Target, the Rof protein of Escherichia coli: MNDTYQPINCDDYDNLELACQHHLMLTLELKDGEKLQAKASDLVSRKNVEYLVVEAAGETRELRLDKITSFSHPEIGTVVVSES

Starting antibody Fv: VH: EVQLVESGAEVKKPGSSVKVSCKASGYTFSKYYHHWVRQAPGQGLEWMGGIRALYGSTYYAQKFQGRVTITADESTSTAYMELSSLRSEDTAVYYCARDGRGPHHYLDVWGQGTTVTVSS VL: QSALTQPASVSGSLGQSVTISCTGTSSDVGGLDFLSWYQQHPGKAPNLMIYETNRQSGVSNRFSGSKSGNTASLTISGLQAEDEADYYCSSYLNYRTFVFGGGTKLTVL

This is the structural model for those sequences.
Amino acid sequence: MNDTYQPINCDDYDNLELACQHHLMLTLELKDGEKLQAKASDLVSRKNVEYLVVEAAGETRELRLDKITSFSHPEIGTVVVSES
Amino acid sequence: EVQLVESGAEVKKPGSSVKVSCKASGYTFSKYYHHWVRQAPGQGLEWMGGIRALYGSTYYAQKFQGRVTITADESTSTAYMELSSLRSEDTAVYYCARDGRGPHHYLDVWGQGTTVTVSS
Amino acid sequence: QSALTQPASVSGSLGQSVTISCTGTSSDVGGLDFLSWYQQHPGKAPNLMIYETNRQSGVSNRFSGSKSGNTASLTISGLQAEDEADYYCSSYLNYRTFVFGGGTKLTVL
């Protein structure tokens, strides 16, 4: 089962922190194949599972970091998320 | 060789300010959070705030909001903590400490501590 | 009020085991996220001992950490005189803050 949370690479985490601090509109691809554009607003942790909080079309979502395939923005480039 | 070295002891009057420095060596300063933790005589540890130099992001404990300013100078790998409007209860040892990178949040490297004494 | 509650003191004899507890008392710290333990000898800076259930490099295997529900425990086996110190637990909250327990003074008899 791949549902156990796997921490992501520290450099990839750093890029998500930058995106949140600057409120960047990211192009995201998720491991289930969903693609979306959403504003990065925060990184949160619950019970040692980490989430990216995003806003899209007036809706707030929490995306598990280990379920993100990639994210991109002109300031960051494209980051393919890897395990730590 | 990872270490944090703090500035020397300070004696201050009530109402003044103190600025403590914390120089890092042995690692890439900007990639880590640096925090300030104080300990009054005979008391426990009290987190004051932290900074990530790469982003300039600062976080403060509510108790110190408005009195504490935490800054960093990446070119010298040095973090600073300034506490204003000092009172006698601010007499304490002030520690700087390094936070782990990314999702790892524990204080793995500590400075030696800076004693600040506030007396009239 | 500290959101992490520790006993003020514990004691044990040389060679025995002791356990120091740390309990989250609010919704913010009840999960004890990123729970860590620090040892502080008199006049010295704190030193990281345990993060979650892992020992920091250089820490004796006599020290172990565990967590169940809203309570974490630091267990020190084979007590030695140098274990006499203050011990603090800490948690890291979603708002990028650290919270410390009130500390526990360990006396070795």

The site on Rof comprised a helical stretch from Cys10 to Gln21, carrying the acidic Asp11, Asp14 and Glu17, and a strand-loop-strand segment from Asp42 to Glu50, with Pro7 and Glu62 nearby. Residues are numbered sequentially along each chain, not by an antibody scheme. All structures were modelled, so every effect on binding is a prediction rather than a measurement. Each variant was made from the best design so far, called the parent.

Variant 1 combined heavy-chain Tyr55Asn and Ser57Thr in CDR-H2 with light-chain Arg96His in CDR-L3. The starting design could not be placed reliably on Rof, so the old contacts were unknown. Predicted binding probably moved downward. The variant's placement was also uncertain, leaving no structural explanation.

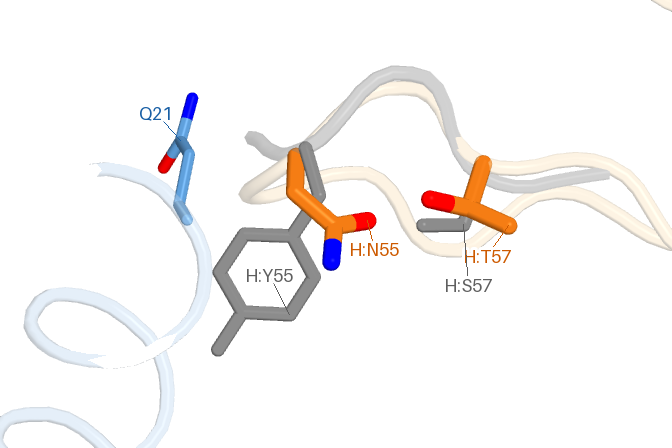
Heavy-chain Tyr55Asn and Ser57Thr near target Gln21, with the parent overlaid on the new pose, old side chains in gray, new ones in orange and target residues in blue. Dashes in these pictures mark polar contacts in a single prediction; only those that persist from model to model count as bonds in the text.

Variant 2 carried heavy-chain Tyr55Phe, heavy-chain Arg101Tyr in CDR-H3 and light-chain Arg96Lys, again at positions without known partners. Relative to the parent, it was probably a poorer predicted binder. The edits removed a hydroxyl at one position and a positive charge at another, but no dependable pose showed whether either mattered.

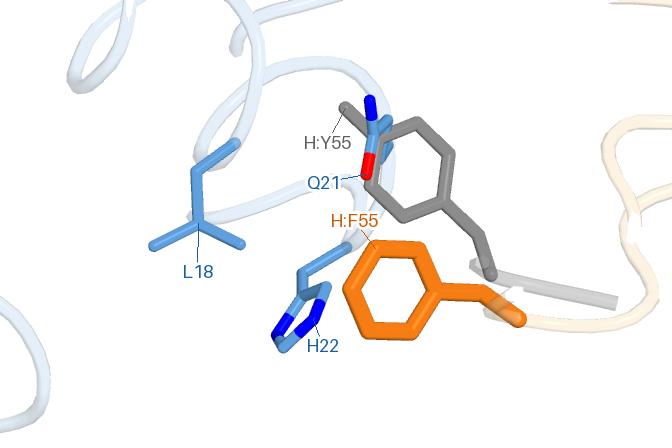
Heavy-chain Tyr55Phe near target Leu18, Gln21 and His22, with the parent overlaid on the new pose.

Variant 3 made heavy-chain Tyr55Asn alone, replacing a ring of unknown contacts with a small amide. It probably underperformed the parent in modelled binding. Although the pose stayed unresolved, the result hinted that tyrosine suited this position better than asparagine.

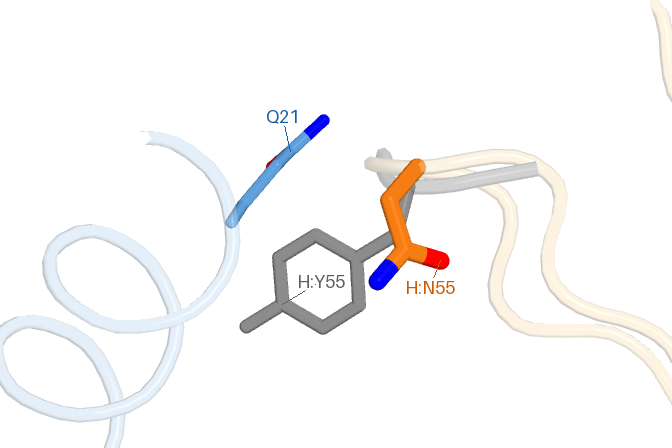
Heavy-chain Tyr55Asn near target Gln21, with the parent overlaid on the new pose.

Variant 4 joined heavy-chain Tyr33His in CDR-H1 and Gly56Leu in CDR-H2 with light-chain Arg96Trp. None of the old residues had assignable contacts. The direction of predicted binding was probably downward. No trustworthy pose emerged to explain this, and the starting design remained the parent.

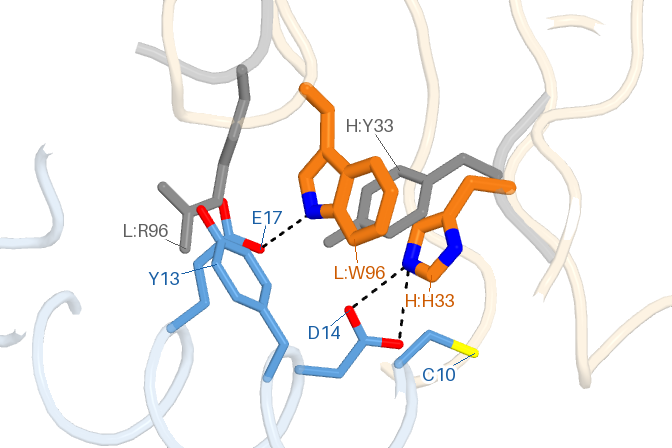
Light-chain Arg96Trp and heavy-chain Tyr33His with target Cys10, Tyr13, Asp14 and Glu17, with the parent overlaid on the new pose.

Variant 5 introduced heavy-chain Ser57Ala in CDR-H2, heavy-chain His104Glu in CDR-H3 and light-chain Tyr95Arg in CDR-L3, all without established contacts beforehand. These edits made a better predicted binder, which became the parent.

The Fv now had a defined pose. Light-chain Arg95 formed a salt bridge with target Asp42, heavy-chain Ala57 grazed target Gln21, and heavy-chain Glu104 had no consistent partner. Placing a positive side chain beside a carboxylate plausibly helped, though the three edits were not tested separately.

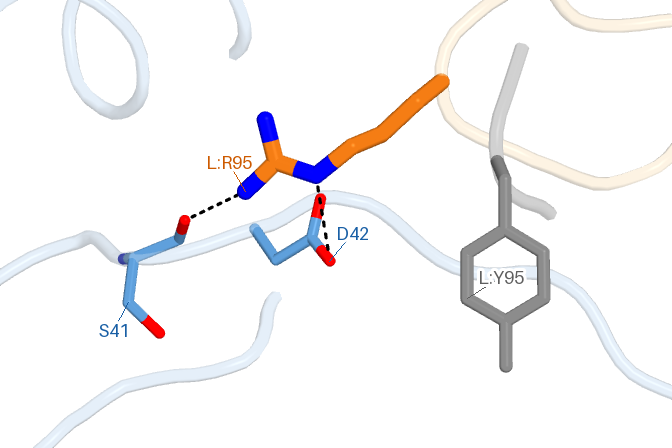
Light-chain Tyr95Arg with target Ser41 and Asp42.

Variant 6 made heavy-chain Gly102Met in CDR-H3, where the glycine had lightly brushed target Cys10, Tyr13 and Asp14. It underperformed the parent in predicted binding and was dropped.

The methionine packed against target Tyr13, and heavy-chain Tyr55 gained packing with target Asp14. However, heavy-chain Pro103 came away from Tyr13, and hydrogen bonds were lost from heavy-chain His105 to target Glu50 and from light-chain Asp33 to target Ser45. The long side chain may have displaced its neighbours, or the loop may have needed glycine's flexibility.

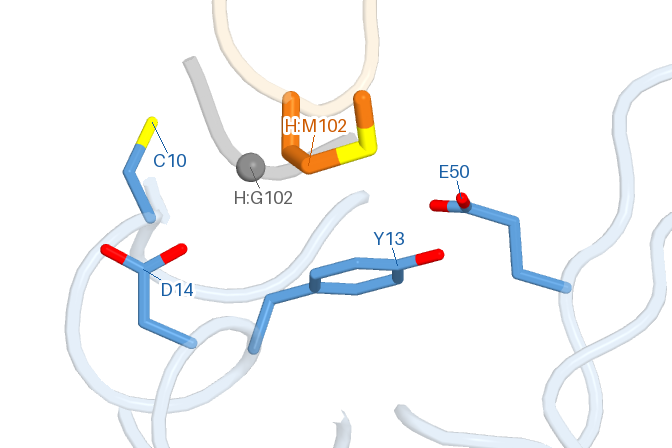
Heavy-chain Gly102Met with target Cys10, Tyr13, Asp14 and Glu50.

Variant 7 made light-chain Phe34Tyr in CDR-L1. The phenylalanine had rested against target Asn48 and Glu50, with its backbone hydrogen-bonded to Asn48. Predicted binding showed essentially no change, and the parent stayed.

Tyrosine kept the Asn48 contacts and hydrogen-bonded to Glu50. The pose also shifted: heavy-chain Tyr33, Arg52 and Tyr59 changed partners on the target helix, with Arg52 losing its salt bridge to target Asp14. The gains and losses may have cancelled.

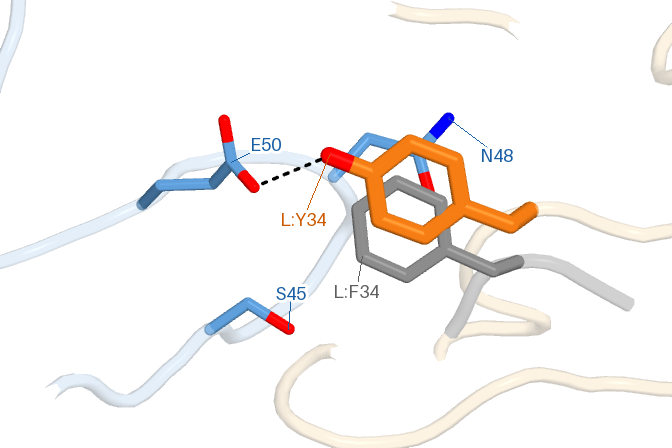
Light-chain Phe34Tyr with target Ser45, Asn48 and Glu50.

Variant 8 combined heavy-chain Tyr55Lys with light-chain Asp33Ser in CDR-L1 and Glu52Tyr in CDR-L2. Tyr55 had lain against target Glu17 and Leu18. Asp33 had hydrogen-bonded to target Ser45 and the backbone of Lys47 and Asn48, while packing against Arg46 and Lys47. Glu52 had hydrogen-bonded to target Asn48.

Relative to the parent, this was a far poorer predicted binder, and it could no longer be placed reliably. Disturbing contacts on the target's helix and loop together probably left too little to hold the pose.

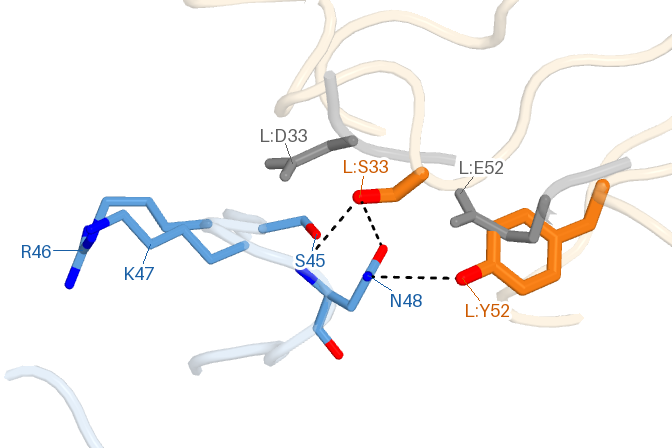
Light-chain Asp33Ser and Glu52Tyr with target Ser45, Arg46, Lys47 and Asn48.

Variant 9 carried heavy-chain Tyr106Pro in CDR-H3 with light-chain Leu93Ala and Asn94Tyr in CDR-L3. Only Asn94 had made steady contacts, packing against target Val44 and hydrogen-bonding to the side chain and backbone of target Ser45. The variant slightly outperformed the parent in modelled binding and replaced it.

Light-chain Tyr94 bonded to Ser45 through its own backbone and packed against target Arg46. Light-chain Ala93 just reached Ser45, while heavy-chain Pro106 had no steady contact. Elsewhere, heavy-chain Arg101 gained a hydrogen bond to the backbone of target Cys10, heavy-chain Pro103 moved from target Tyr13 to Glu50, and light-chain Asp28 met Arg46. Heavy-chain His105 and light-chain Asp33 lost hydrogen bonds. Such trading could explain the small net gain, which belonged to the edits as a group.

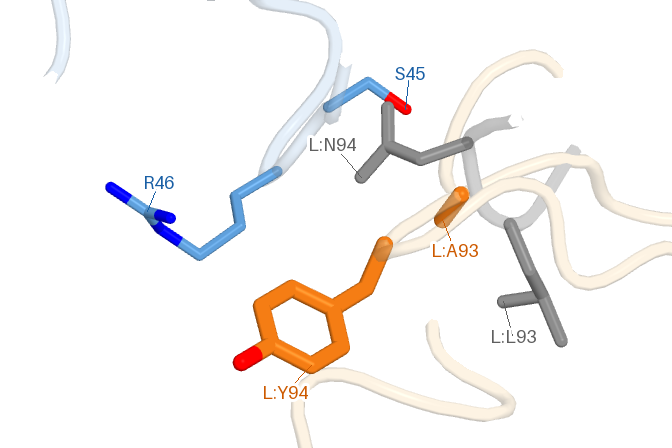
Light-chain Asn94Tyr and Leu93Ala with target Ser45 and Arg46, with the parent overlaid on the new pose.

Variant 10 made heavy-chain Asp99Ala, at a CDR-H3 position with no consistent target contact. Predicted binding went down, and the edit was not kept.

Alanine had no steady partner either. Heavy-chain Pro103 and light-chain Arg96 gained contacts with target Tyr13, but heavy-chain Tyr33, Arg52 and Tyr59 lost contacts with target Glu17, Asp14 and Gln21, respectively. The aspartate may have supported the arrangement of the binder's own loops.

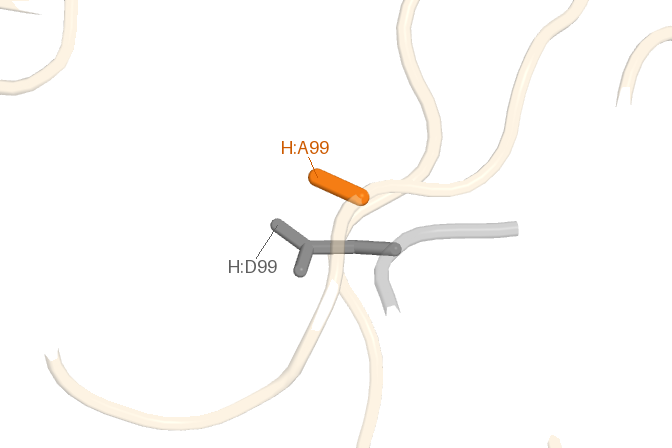
Heavy-chain Asp99Ala, with no target residue near enough to draw.

Variant 11 combined light-chain Phe34Tyr, Ala93Asp and Arg95Tyr. Phe34 had contacted target Ser45, Asn48 and Glu50, Ala93 had grazed Ser45, and Arg95 had paired with target Asp42. The edits gave a poorer predicted binder than the parent.

Light-chain Tyr34 retained Ser45 and Asn48 but not Glu50, Asp93 still only skimmed Ser45, and Tyr95 found no steady partner. Since Phe34Tyr alone had been neutral in an earlier parent, the lost salt bridge or the added negative charge seemed likelier causes.

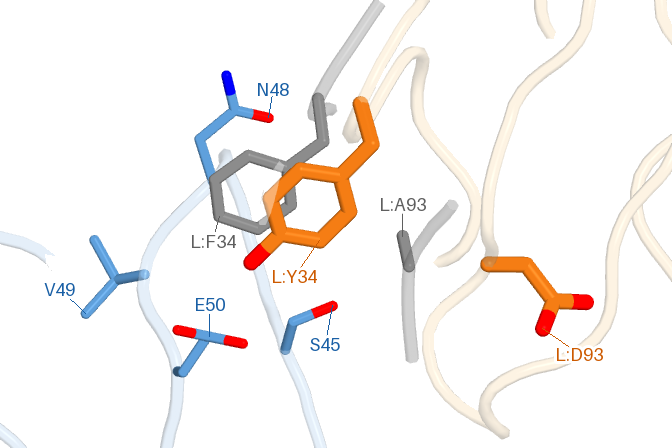
Light-chain Phe34Tyr and Ala93Asp with target Ser45, Asn48, Val49 and Glu50.

Variant 12 joined heavy-chain Tyr59Lys in CDR-H2 with light-chain Phe34Leu and Arg95Lys. Tyr59 had hydrogen-bonded to target Glu17 and Gln21, Phe34 had packed around target Asn48, and Arg95 had bridged to target Asp42. The variant fell far short of the parent in predicted binding and had no reliable pose. Losing both aromatic rings may have been costly, and lysine, though positive, cannot reproduce arginine's hydrogen-bonding geometry.

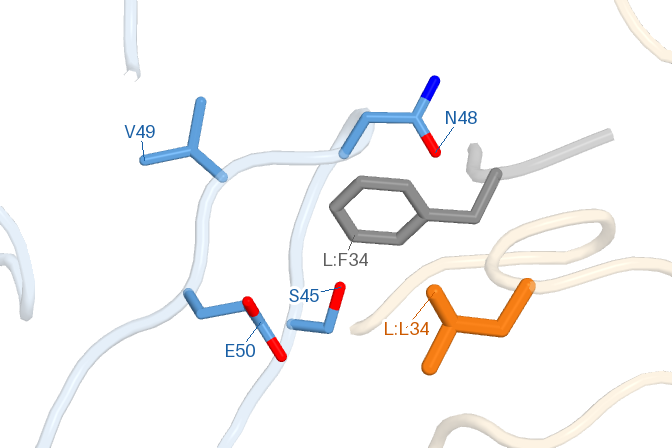
Light-chain Phe34Leu with target Ser45, Asn48, Val49 and Glu50.

Variant 13 carried heavy-chain Tyr59Trp and Arg101His with light-chain Leu32Gln in CDR-L1. Tyr59 had bonded to target Glu17 and Gln21, and Leu32 had only brushed target Asn48. Arg101 had contacted target Cys10 and formed salt bridges with target Asp11 and Asp14.

Predicted binding dropped sharply, and the placement became uncertain. Histidine is shorter than arginine and mostly neutral, so it probably served the acidic pair poorly, although the other edits could also have contributed.

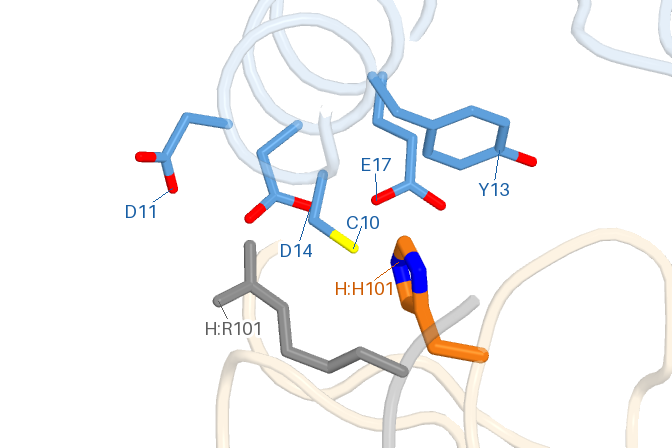
Heavy-chain Arg101His with target Cys10, Asp11, Tyr13, Asp14 and Glu17.

Variant 14 made light-chain Leu35Val, at a CDR-L1 position without steady target contact. Relative to the parent, it was a better predicted binder and was carried forward.

Valine made no steady contact itself, but nearby light-chain Asp33 regained its hydrogen bond to target Ser45, packed against it, and bonded to the backbone of target Arg46. Some packing with target Asp14, Arg46 and Lys47 was lost. The smaller, beta-branched side chain may have acted indirectly by reseating CDR-L1.

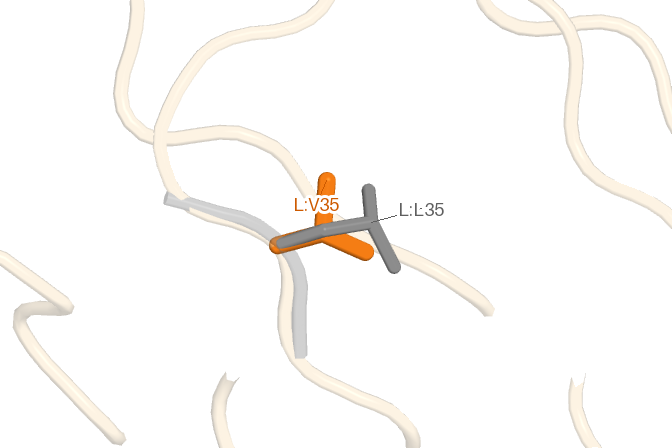
Light-chain Leu35Val, with no target residue near enough to draw.

Variant 15 combined light-chain Phe34Tyr, Tyr94Gly and Arg95Tyr. In this parent, Phe34 lay against target Asn48 and Tyr94 against target Val44, while Arg95 only grazed target Asp42 and Val44. The variant greatly underperformed the parent in modelled binding and lacked a dependable pose. Removing a ring, loosening the backbone and losing a positive charge may together have unsettled CDR-L3.

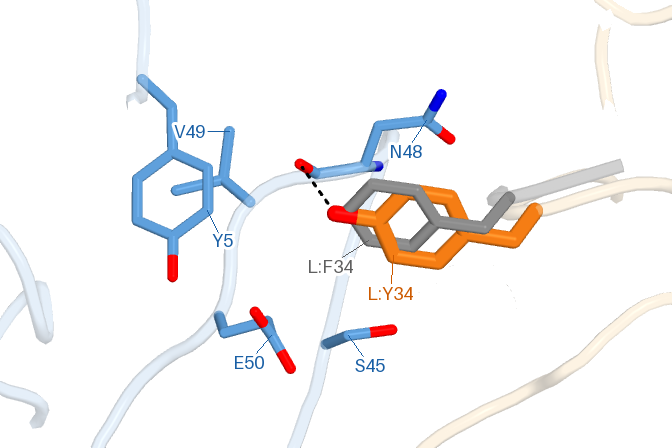
Light-chain Phe34Tyr with target Tyr5, Ser45, Asn48, Val49 and Glu50.

The best design overall was variant 14: VH: EVQLVESGAEVKKPGSSVKVSCKASGYTFSKYYHHWVRQAPGQGLEWMGGIRALYGATYYAQKFQGRVTITADESTSTAYMELSSLRSEDTAVYYCARDGRGPEHPLDVWGQGTTVTVSS VL: QSALTQPASVSGSLGQSVTISCTGTSSDVGGLDFVSWYQQHPGKAPNLMIYETNRQSGVSNRFSGSKSGNTASLTISGLQAEDEADYYCSSYAYRRTFVFGGGTKLTVL

It carried heavy-chain Ser57Ala, His104Glu and Tyr106Pro, and light-chain Leu35Val, Leu93Ala, Asn94Tyr and Tyr95Arg. Its predicted binding was far better than that of the starting design, with moderate confidence in the modelled interface.

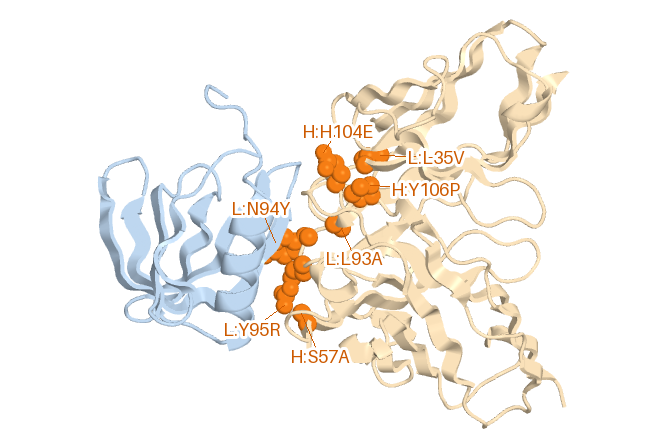
The whole final complex, with Rof in pale blue, the binder in pale orange and side chains that differ from the start as orange spheres.

Against the target helix, the predictions favored heavy-chain arginines and tyrosines. Arg101 paired with target Asp11 and Asp14, and Arg52 with target Asp14 and Glu17. Tyr33, Tyr55 and Tyr59 supplied hydrogen bonds or ring packing along target Asp14 to Gln21, and the small Ala57 fitted against target Gln21.

Against the strands and loop, they favored light-chain hydrogen-bonding groups alongside aromatic rings. Asp33 held target Ser45 and the nearby backbone, while Glu52 and framework Lys67 bonded to target Asn48. Phe34 and Tyr94 packed against target Asn48 and Val44, respectively. An arginine met target Asp42, first light-chain Arg95 and in the final model Arg96. Most of these roles rested on modelled contacts or grouped edits rather than isolated tests.

Single edits also favored light-chain Val35 and keeping heavy-chain Asp99 and Gly102, despite their having little or no target contact. The predictions argued against bulk at heavy-chain position 102, and against combinations that stripped away arginines facing the target's acids or replaced several contacting side chains at once.